A leucine on a surface loop sits in the middle of this site, between a partly greasy helix and a loop carrying paired aspartates. The target is an archaeal xanthine phosphoribosyltransferase, and the binder is a 67-residue helical miniprotein.

Target: MVIIFKDRADAAKKLAEKLLWLKKENPVILAIPRGGVVTGDVIASILDCKLDVIVSRKVGAPDNEELAIGAVMHDGSYFPNIEITRMLNVPESFVENEIARQRKEIERRLMKFRGSKEYDLAGKTVVLVDDGIATGATMFVTAHWVKKQKPKKLIIAIPVGPPETIAKLNQIVDKVVVLQSPYIFNAVGEFYEVFDQVSDDEVQEIMNKYGYKLRH

Starting binder: VSDERLRRALRELVKEIAENFSGNPSPKKFESILKIAKRVFKKHNVKFSDKEMYELARLLFRAMSFR

A model of the two together, with the target as the first chain:
């Protein structure tokens, strides 16, 4: 039986109940914008802990920007899809130029949302949060990057995602907490009655509550 | 060399996918990618088995479905 959440806040409250055991560890809730920040805010409020935000961006193929040949993080860390890159014989210079371009955009978004591109995750309990996942590509890249920061624990918490994606994520993090994993899965929005697009302004308002803009 | 026909077929395939698809991934997009791949490879006289064509289409579909 599939549960339809009222909205991101409804799903996040239910998810937070599954995370209460982390409260004493003082975790960092690391949300994937934009929708994940709404979910993460509710969780961080209930657990009385920190909220932070993290961005990745895809690098598109030369003749198809929608076709991902890799993903890049704010510090220039690059996660290639080696098979596609080799198959299309993508020039190294193209990849380098696209990494630089996407990195600048990531920096702009991070400055907007958190006022810094620097993270201090070493030794921390980190909980990666989104409002749901489909293929999990963004979550995989982000989780791999966070692992390189050598946190004490890395947990993924999401309201909904397909079983095969959940299984793969469990192989690379300490734990995946998920409310439901339906086999019939077309889009994250199918599991929400209200799933309006979250604006940058809404993300900024949320982050301000955690002091990011007020400390600069 | 022998892989030049393959490279031309792949470039055309990537361009045709760009021209025919935008927005969210779906099962219909996978089947459409597979159909386009078979047509383009046939056009360029590049022989892939049914299994190889399926794996190619799957790889491209996943790369289009970044989220």

All structures and binding changes here are computed from predicted interfaces, not measured. Every change is on the binder, and each design builds on the running best.

The first design changes Leu60 to Asn and Ser65 to Met. Leu60 rests on target Leu67, and Ser65 has a backbone hydrogen bond with target Thr135. The predicted effect on affinity is severely detrimental, and no reliable pose emerges. Putting a polar amide against leucine is a plausible cause.

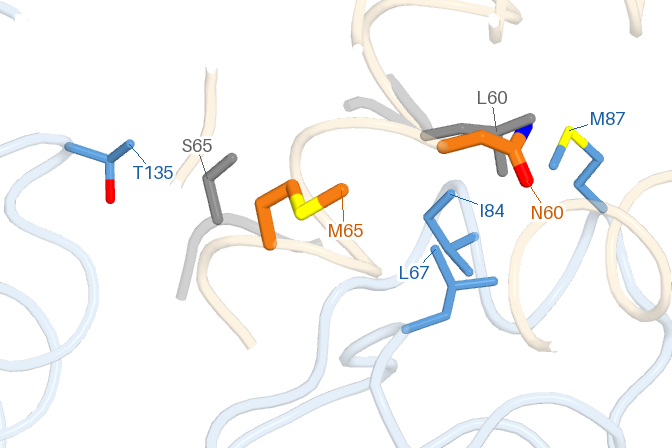
Leu60 to Asn and Ser65 to Met on the earlier pose, with old side chains gray, new ones orange, and target Leu67, Ile84, Met87 and Thr135 blue. Each close-up shows one of several predicted models, with close polar atoms joined by dashes; only those that persist from model to model count as bonds in the text.

Next come Lys15 to Ala, Ala18 to Val and Pro27 to Glu. The originals touch target Asp63, Asn64 and, faintly, Asn186, respectively. Swap these in and predicted binding ends up weaker. The placement is too uncertain to show why.

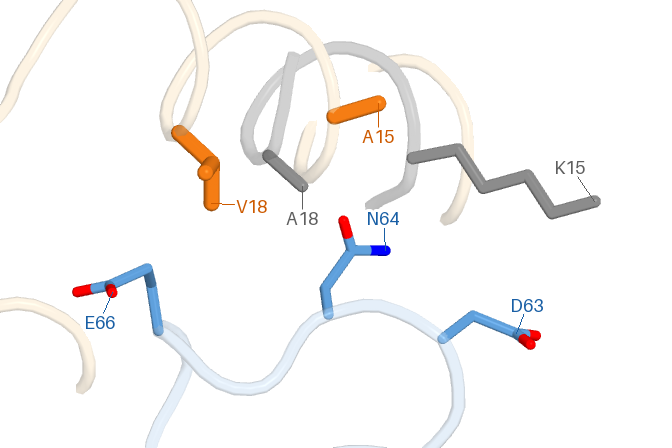
Lys15 to Ala and Ala18 to Val beside target Asp63, Asn64 and Glu66.

Leu60 to Arg comes with Ala63 to Gly. Both old residues contact target Leu67, and Ala63 pairs its backbone with target Ala68. With these changes, the modelled interaction is badly undermined and has no trustworthy pose. Charge probably suits this patch poorly, and glycine may loosen the helix.

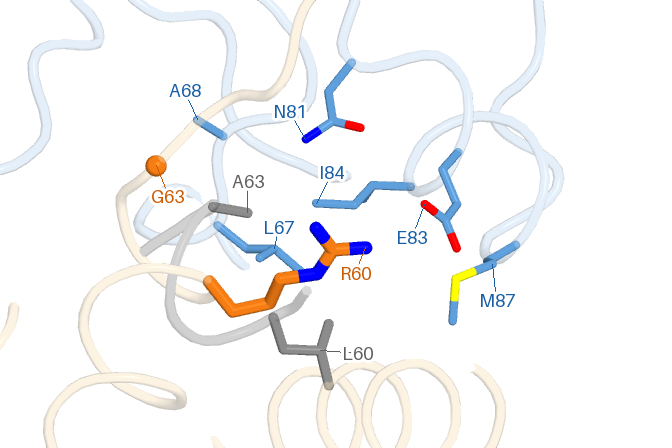
Leu60 to Arg and Ala63 to Gly near target Leu67, Ala68 and Ile84.

Now take Leu59 to Ala, Leu60 to Thr and Phe66 to His. The leucines cover target Glu83, Ile84, Met87 and Leu67, while Phe66 meets target Lys58, Ala71 and Thr138. Engineered into the running best, the trio greatly loosens predicted binding. No dependable pose remains, perhaps because so much hydrophobic surface is gone.

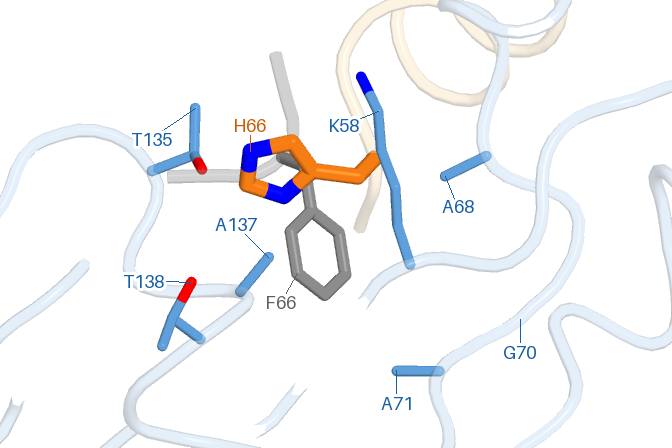
Phe66 to His on the earlier pose, near target Lys58, Ala71 and Thr138.

Arg7 to Gln alters a first-helix residue lying against target Asn89. It strengthens predicted binding and is carried forward. Gln7 hydrogen-bonds to the backbone of target Met87, suggesting that the shorter amide fits this helix end better.

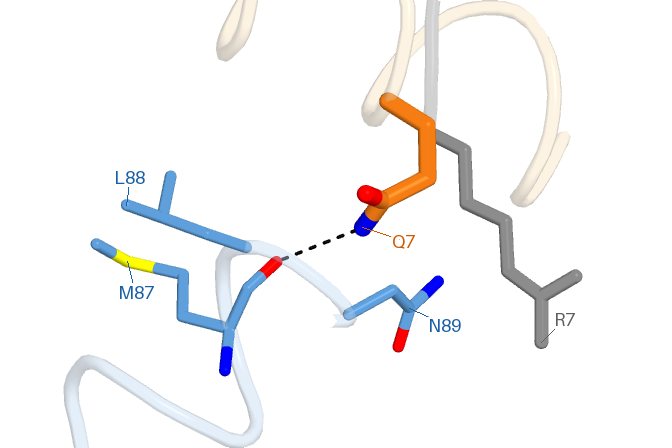
Arg7 to Gln beside target Met87, Leu88 and Asn89.

Leu60 to Lys alone replaces a third-helix contact with target Leu67. The expected effect on affinity is strongly detrimental, with no credible pose. Here the loss belongs to position 60, likely because burying a charge among hydrophobic groups is costly.

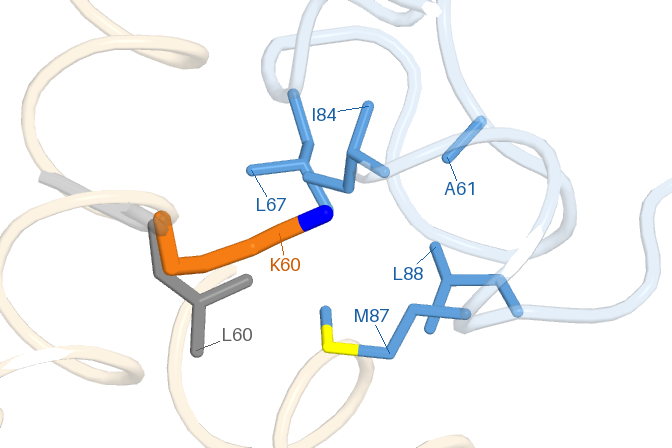
Leu60 to Lys on the earlier pose, among target Leu67, Ile84, Met87 and Leu88.

Val14 to Trp and Ala63 to Met both replace neighbours of target Leu67, with Val14 also touching target Asn64 and Leu88. Swap them in and the binder is predicted to be far weaker. It cannot be placed reliably, so crowding is only a guess.

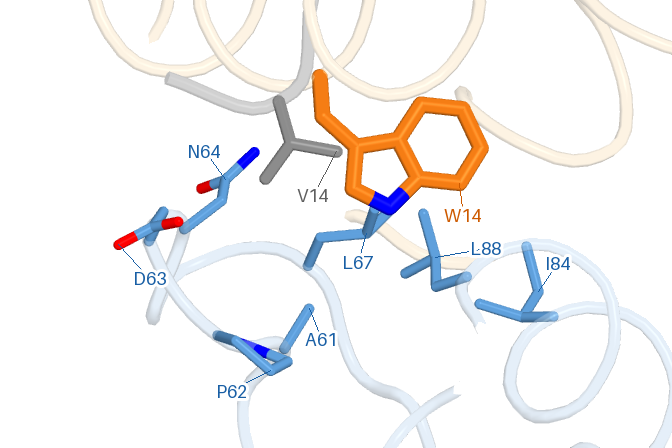
Val14 to Trp near target Asn64, Leu67 and Leu88.

The next design combines Ala18 to Lys, Leu59 to Phe and Met64 to Ile. Ala18 touches target Asn64, Leu59 spans target Glu83, Ile84 and Met87, and Met64 covers target Glu66 and Leu67. The changes undermine the computed interaction. Lys18 gains a salt bridge to target Glu65, but Phe59 keeps only Glu83 and Ile64 only Leu67. The lost packing seems to outweigh the new charge pair.

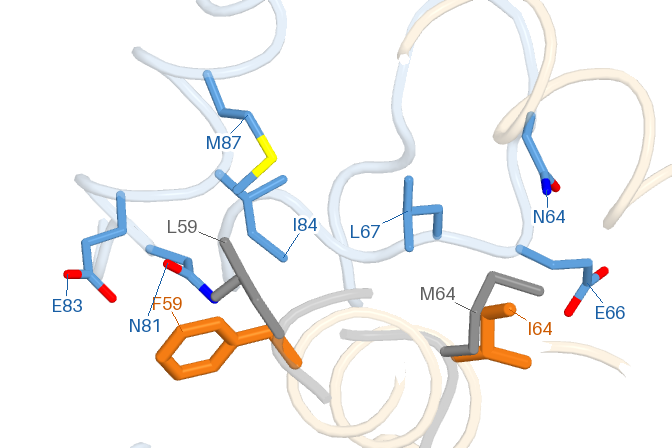
Leu59 to Phe and Met64 to Ile near target Glu66, Leu67, Glu83 and Met87.

Val14 to Met, beside target Leu67, accompanies Ser65 to His and Arg67 to Trp in the tail. Ser65 bonds to target Thr135, and Arg67 forms salt bridges with target Asp130 and Asp131. Built into the running best, the set loosens modelled binding. Met14 and His65 keep the old contacts, but Trp67 moves to target Ala68, Ala137 and Val141. Binder Met64 also loses target Glu66, and binder Phe66 loses target Lys58. Giving up the arginine's salt bridges and backbone bonds is the likeliest cause.

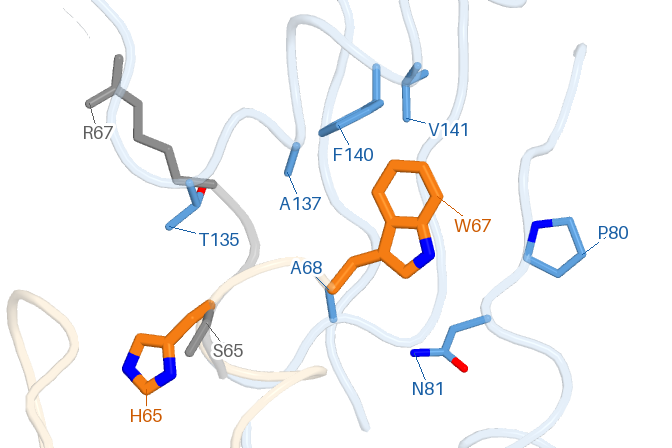
Ser65 to His and Arg67 to Trp, with the old binder laid onto the new pose, near target Ala68, Thr135, Ala137 and Val141.

Asp3 to Asn changes a residue with no lasting contact, and Ala18 to Met changes one against target Asn64. Together they sharply weaken predicted binding and leave the pose unresolved. Position 18 is the natural suspect, though lysine there allowed a pose, so size alone does not explain it.

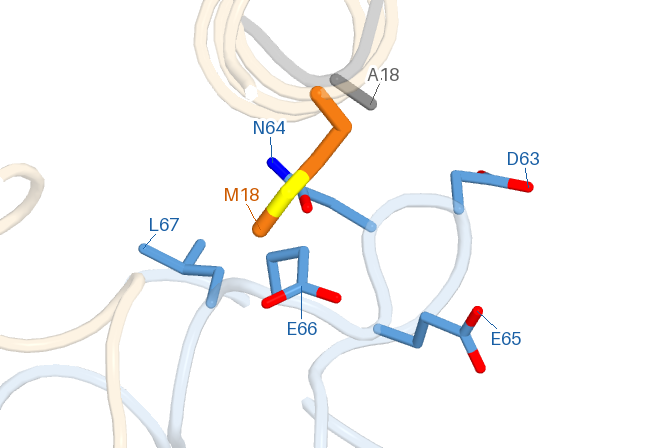
Ala18 to Met on the earlier pose, beside target Asn64, Glu65 and Glu66.

Asn20 to Trp alters a first-helix position with no regular target partner. No appreciable effect on affinity is expected, and the running best stays. The tryptophan finds no partner either.

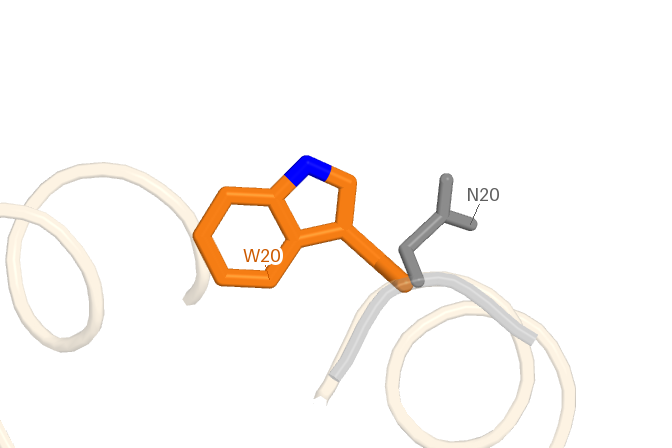
Asn20 to Trp, with no target residue close enough to draw.

Leu56 to Ile reshapes a side chain leaning on target Met87. Swap it in and predicted binding is much like that of the running best, so it is not kept. Ile56 only grazes Met87, but binder Leu60 now reaches that residue and may compensate.

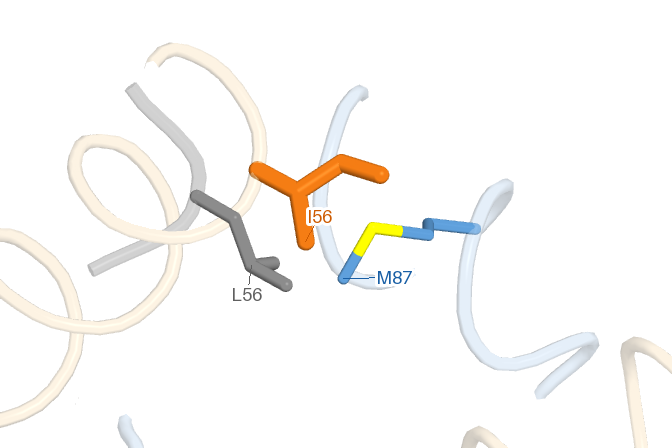
Leu56 to Ile beside target Met87.

Gln7 to Leu and Met64 to Phe replace the residues bonding to target Met87 and covering target Glu66 and Leu67. Owing to this pair, the predicted interaction is undermined. Phe64 keeps its partners, while Leu7 trades the hydrogen bond for contact with target Leu88 and Asn89. Binder Val14 loses its backbone bond to target Asn64, and binder Lys15 and Ala18 lose their contacts, suggesting that the first helix shifts.

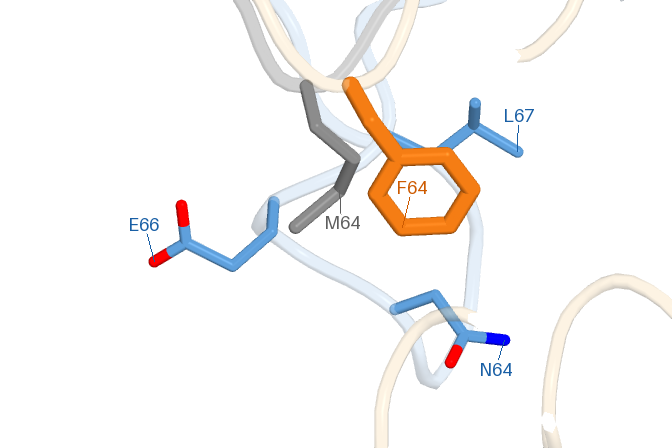
Met64 to Phe near target Asn64, Glu66 and Leu67.

Gln7 to Tyr, Leu59 to Ile and Ala63 to Ile alter contacts around target Met87, Ile84 and Leu67. Put into the running best, they loosen computed binding greatly, and no convincing pose appears. A branched side chain may not fit where Ala63 approaches the target backbone, but that change is not isolated.

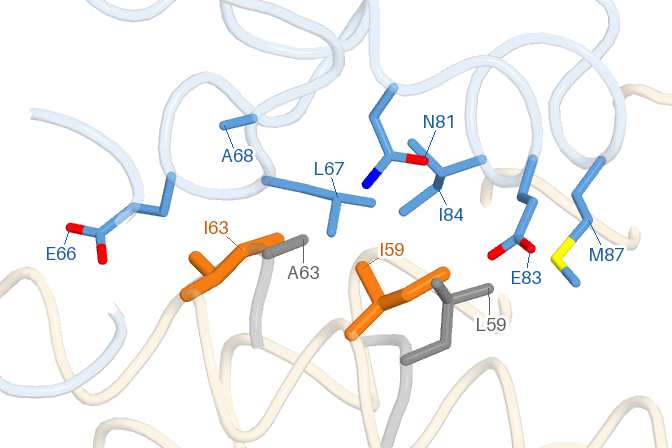
Leu59 to Ile and Ala63 to Ile near target Leu67, Ala68, Ile84 and Met87.

Leu59 to Met changes the residue spanning target Glu83, Ile84 and Met87. It leaves predicted binding essentially unchanged and is not retained. Methionine reaches the same partners, presumably because it is flexible and similar in size.

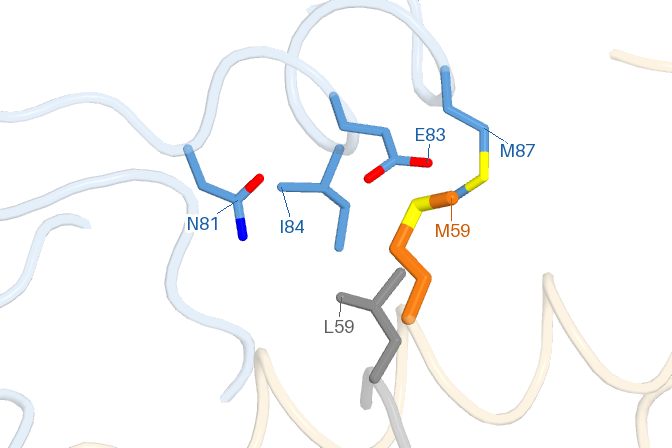
Leu59 to Met beside target Glu83, Ile84 and Met87.

Leu10 to Phe, at target Met87, joins Leu60 to Met and Ala63 to Met, both at target Leu67. The modelled effect on affinity is heavily detrimental, with no settled pose. All three replacements are hydrophobic, so shape or bulk is probably the trouble.

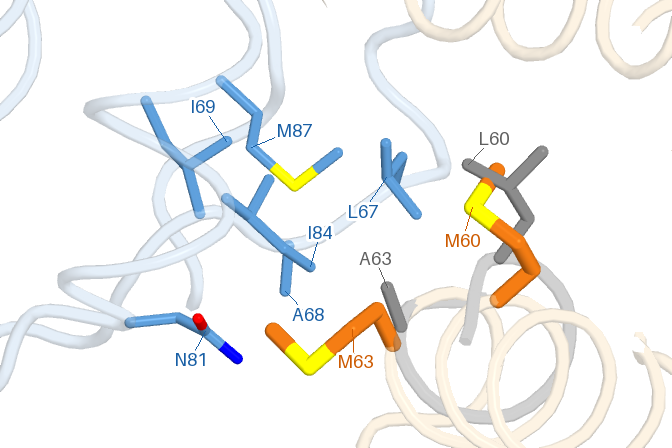
Leu60 to Met and Ala63 to Met near target Leu67, Ile84 and Met87.

Glu55 to Arg comes with Arg62 to Asp. Glu55 has no stable partner, and Arg62 sits near the similarly positive target Lys168. With both changes, the predicted interaction is reinforced, and this becomes the running best. Arg55 forms a salt bridge with target Glu83, while Asp62 makes no persistent contact. Added attraction, relieved repulsion or both could be responsible.

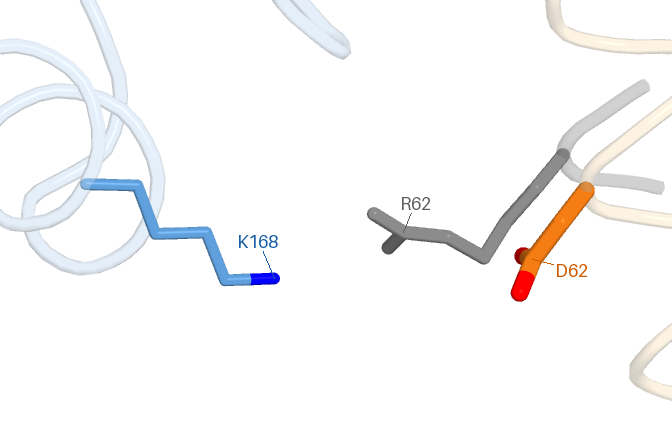
Arg62 to Asp near target Lys168.

Lys15 to Arg, Ser65 to Asn and Phe66 to Val come together. Lys15 touches target Asp63, Ser65 bonds to target Thr135, and Phe66 now lies against target Lys58, Ala68, Ala71 and Ala137. Engineered into the running best, they tighten predicted binding and are kept. Arg15 and Asn65 preserve the old contacts. Val66 still touches Lys58 and Ala137 and adds backbone hydrogen bonds with target Ala137 and Thr138. A smaller side chain may let the tail settle closer, though no single change can take the credit.

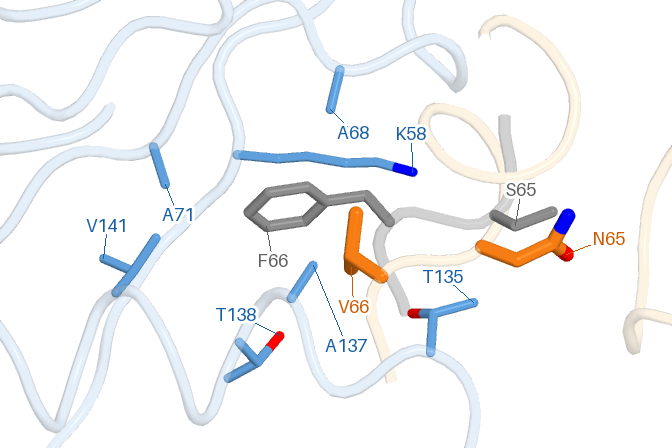
Ser65 to Asn and Phe66 to Val near target Lys58, Thr135, Ala137 and Thr138.

That design is the best overall and is predicted to bind far better than the start. It carries Arg7 to Gln, Lys15 to Arg, Glu55 to Arg, Arg62 to Asp, Ser65 to Asn and Phe66 to Val.

Final binder: VSDERLQRALRELVREIAENFSGNPSPKKFESILKIAKRVFKKHNVKFSDKEMYRLARLLFDAMNVR

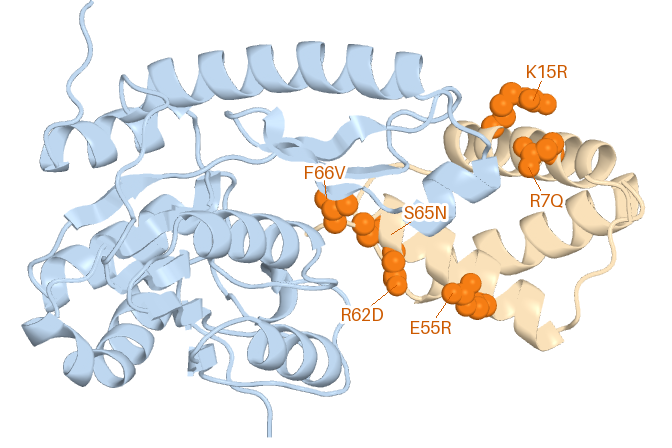
The final complex, with the target pale blue, the binder pale orange and side chains that differ from the start as orange spheres.

The predictions favor a closely fitted hydrophobic centre over target Leu67, Ile84, Met87 and Leu88. On the binder, that means leucine at 60 and leucine or methionine at 59, supported by Leu10, Val14, Met64 and leucine or isoleucine at 56. Alanine looks safest at 18 and 63, although neither was changed alone.

Around that centre, they favor binder Gln7 for the backbone of target Met87, and Arg55 for target Glu83 together with removal of the positive charge near target Lys168. The preferred tail has Asn65 and Val66 making backbone bonds along target Thr135 to Thr138, with binder Arg67 reaching target Asp130 and Asp131. They argue against polar or charged residues at binder position 60, extra bulk in the centre, and trading the salt bridges of Arg67 or the hydrogen bond of Gln7 for more hydrophobic surface.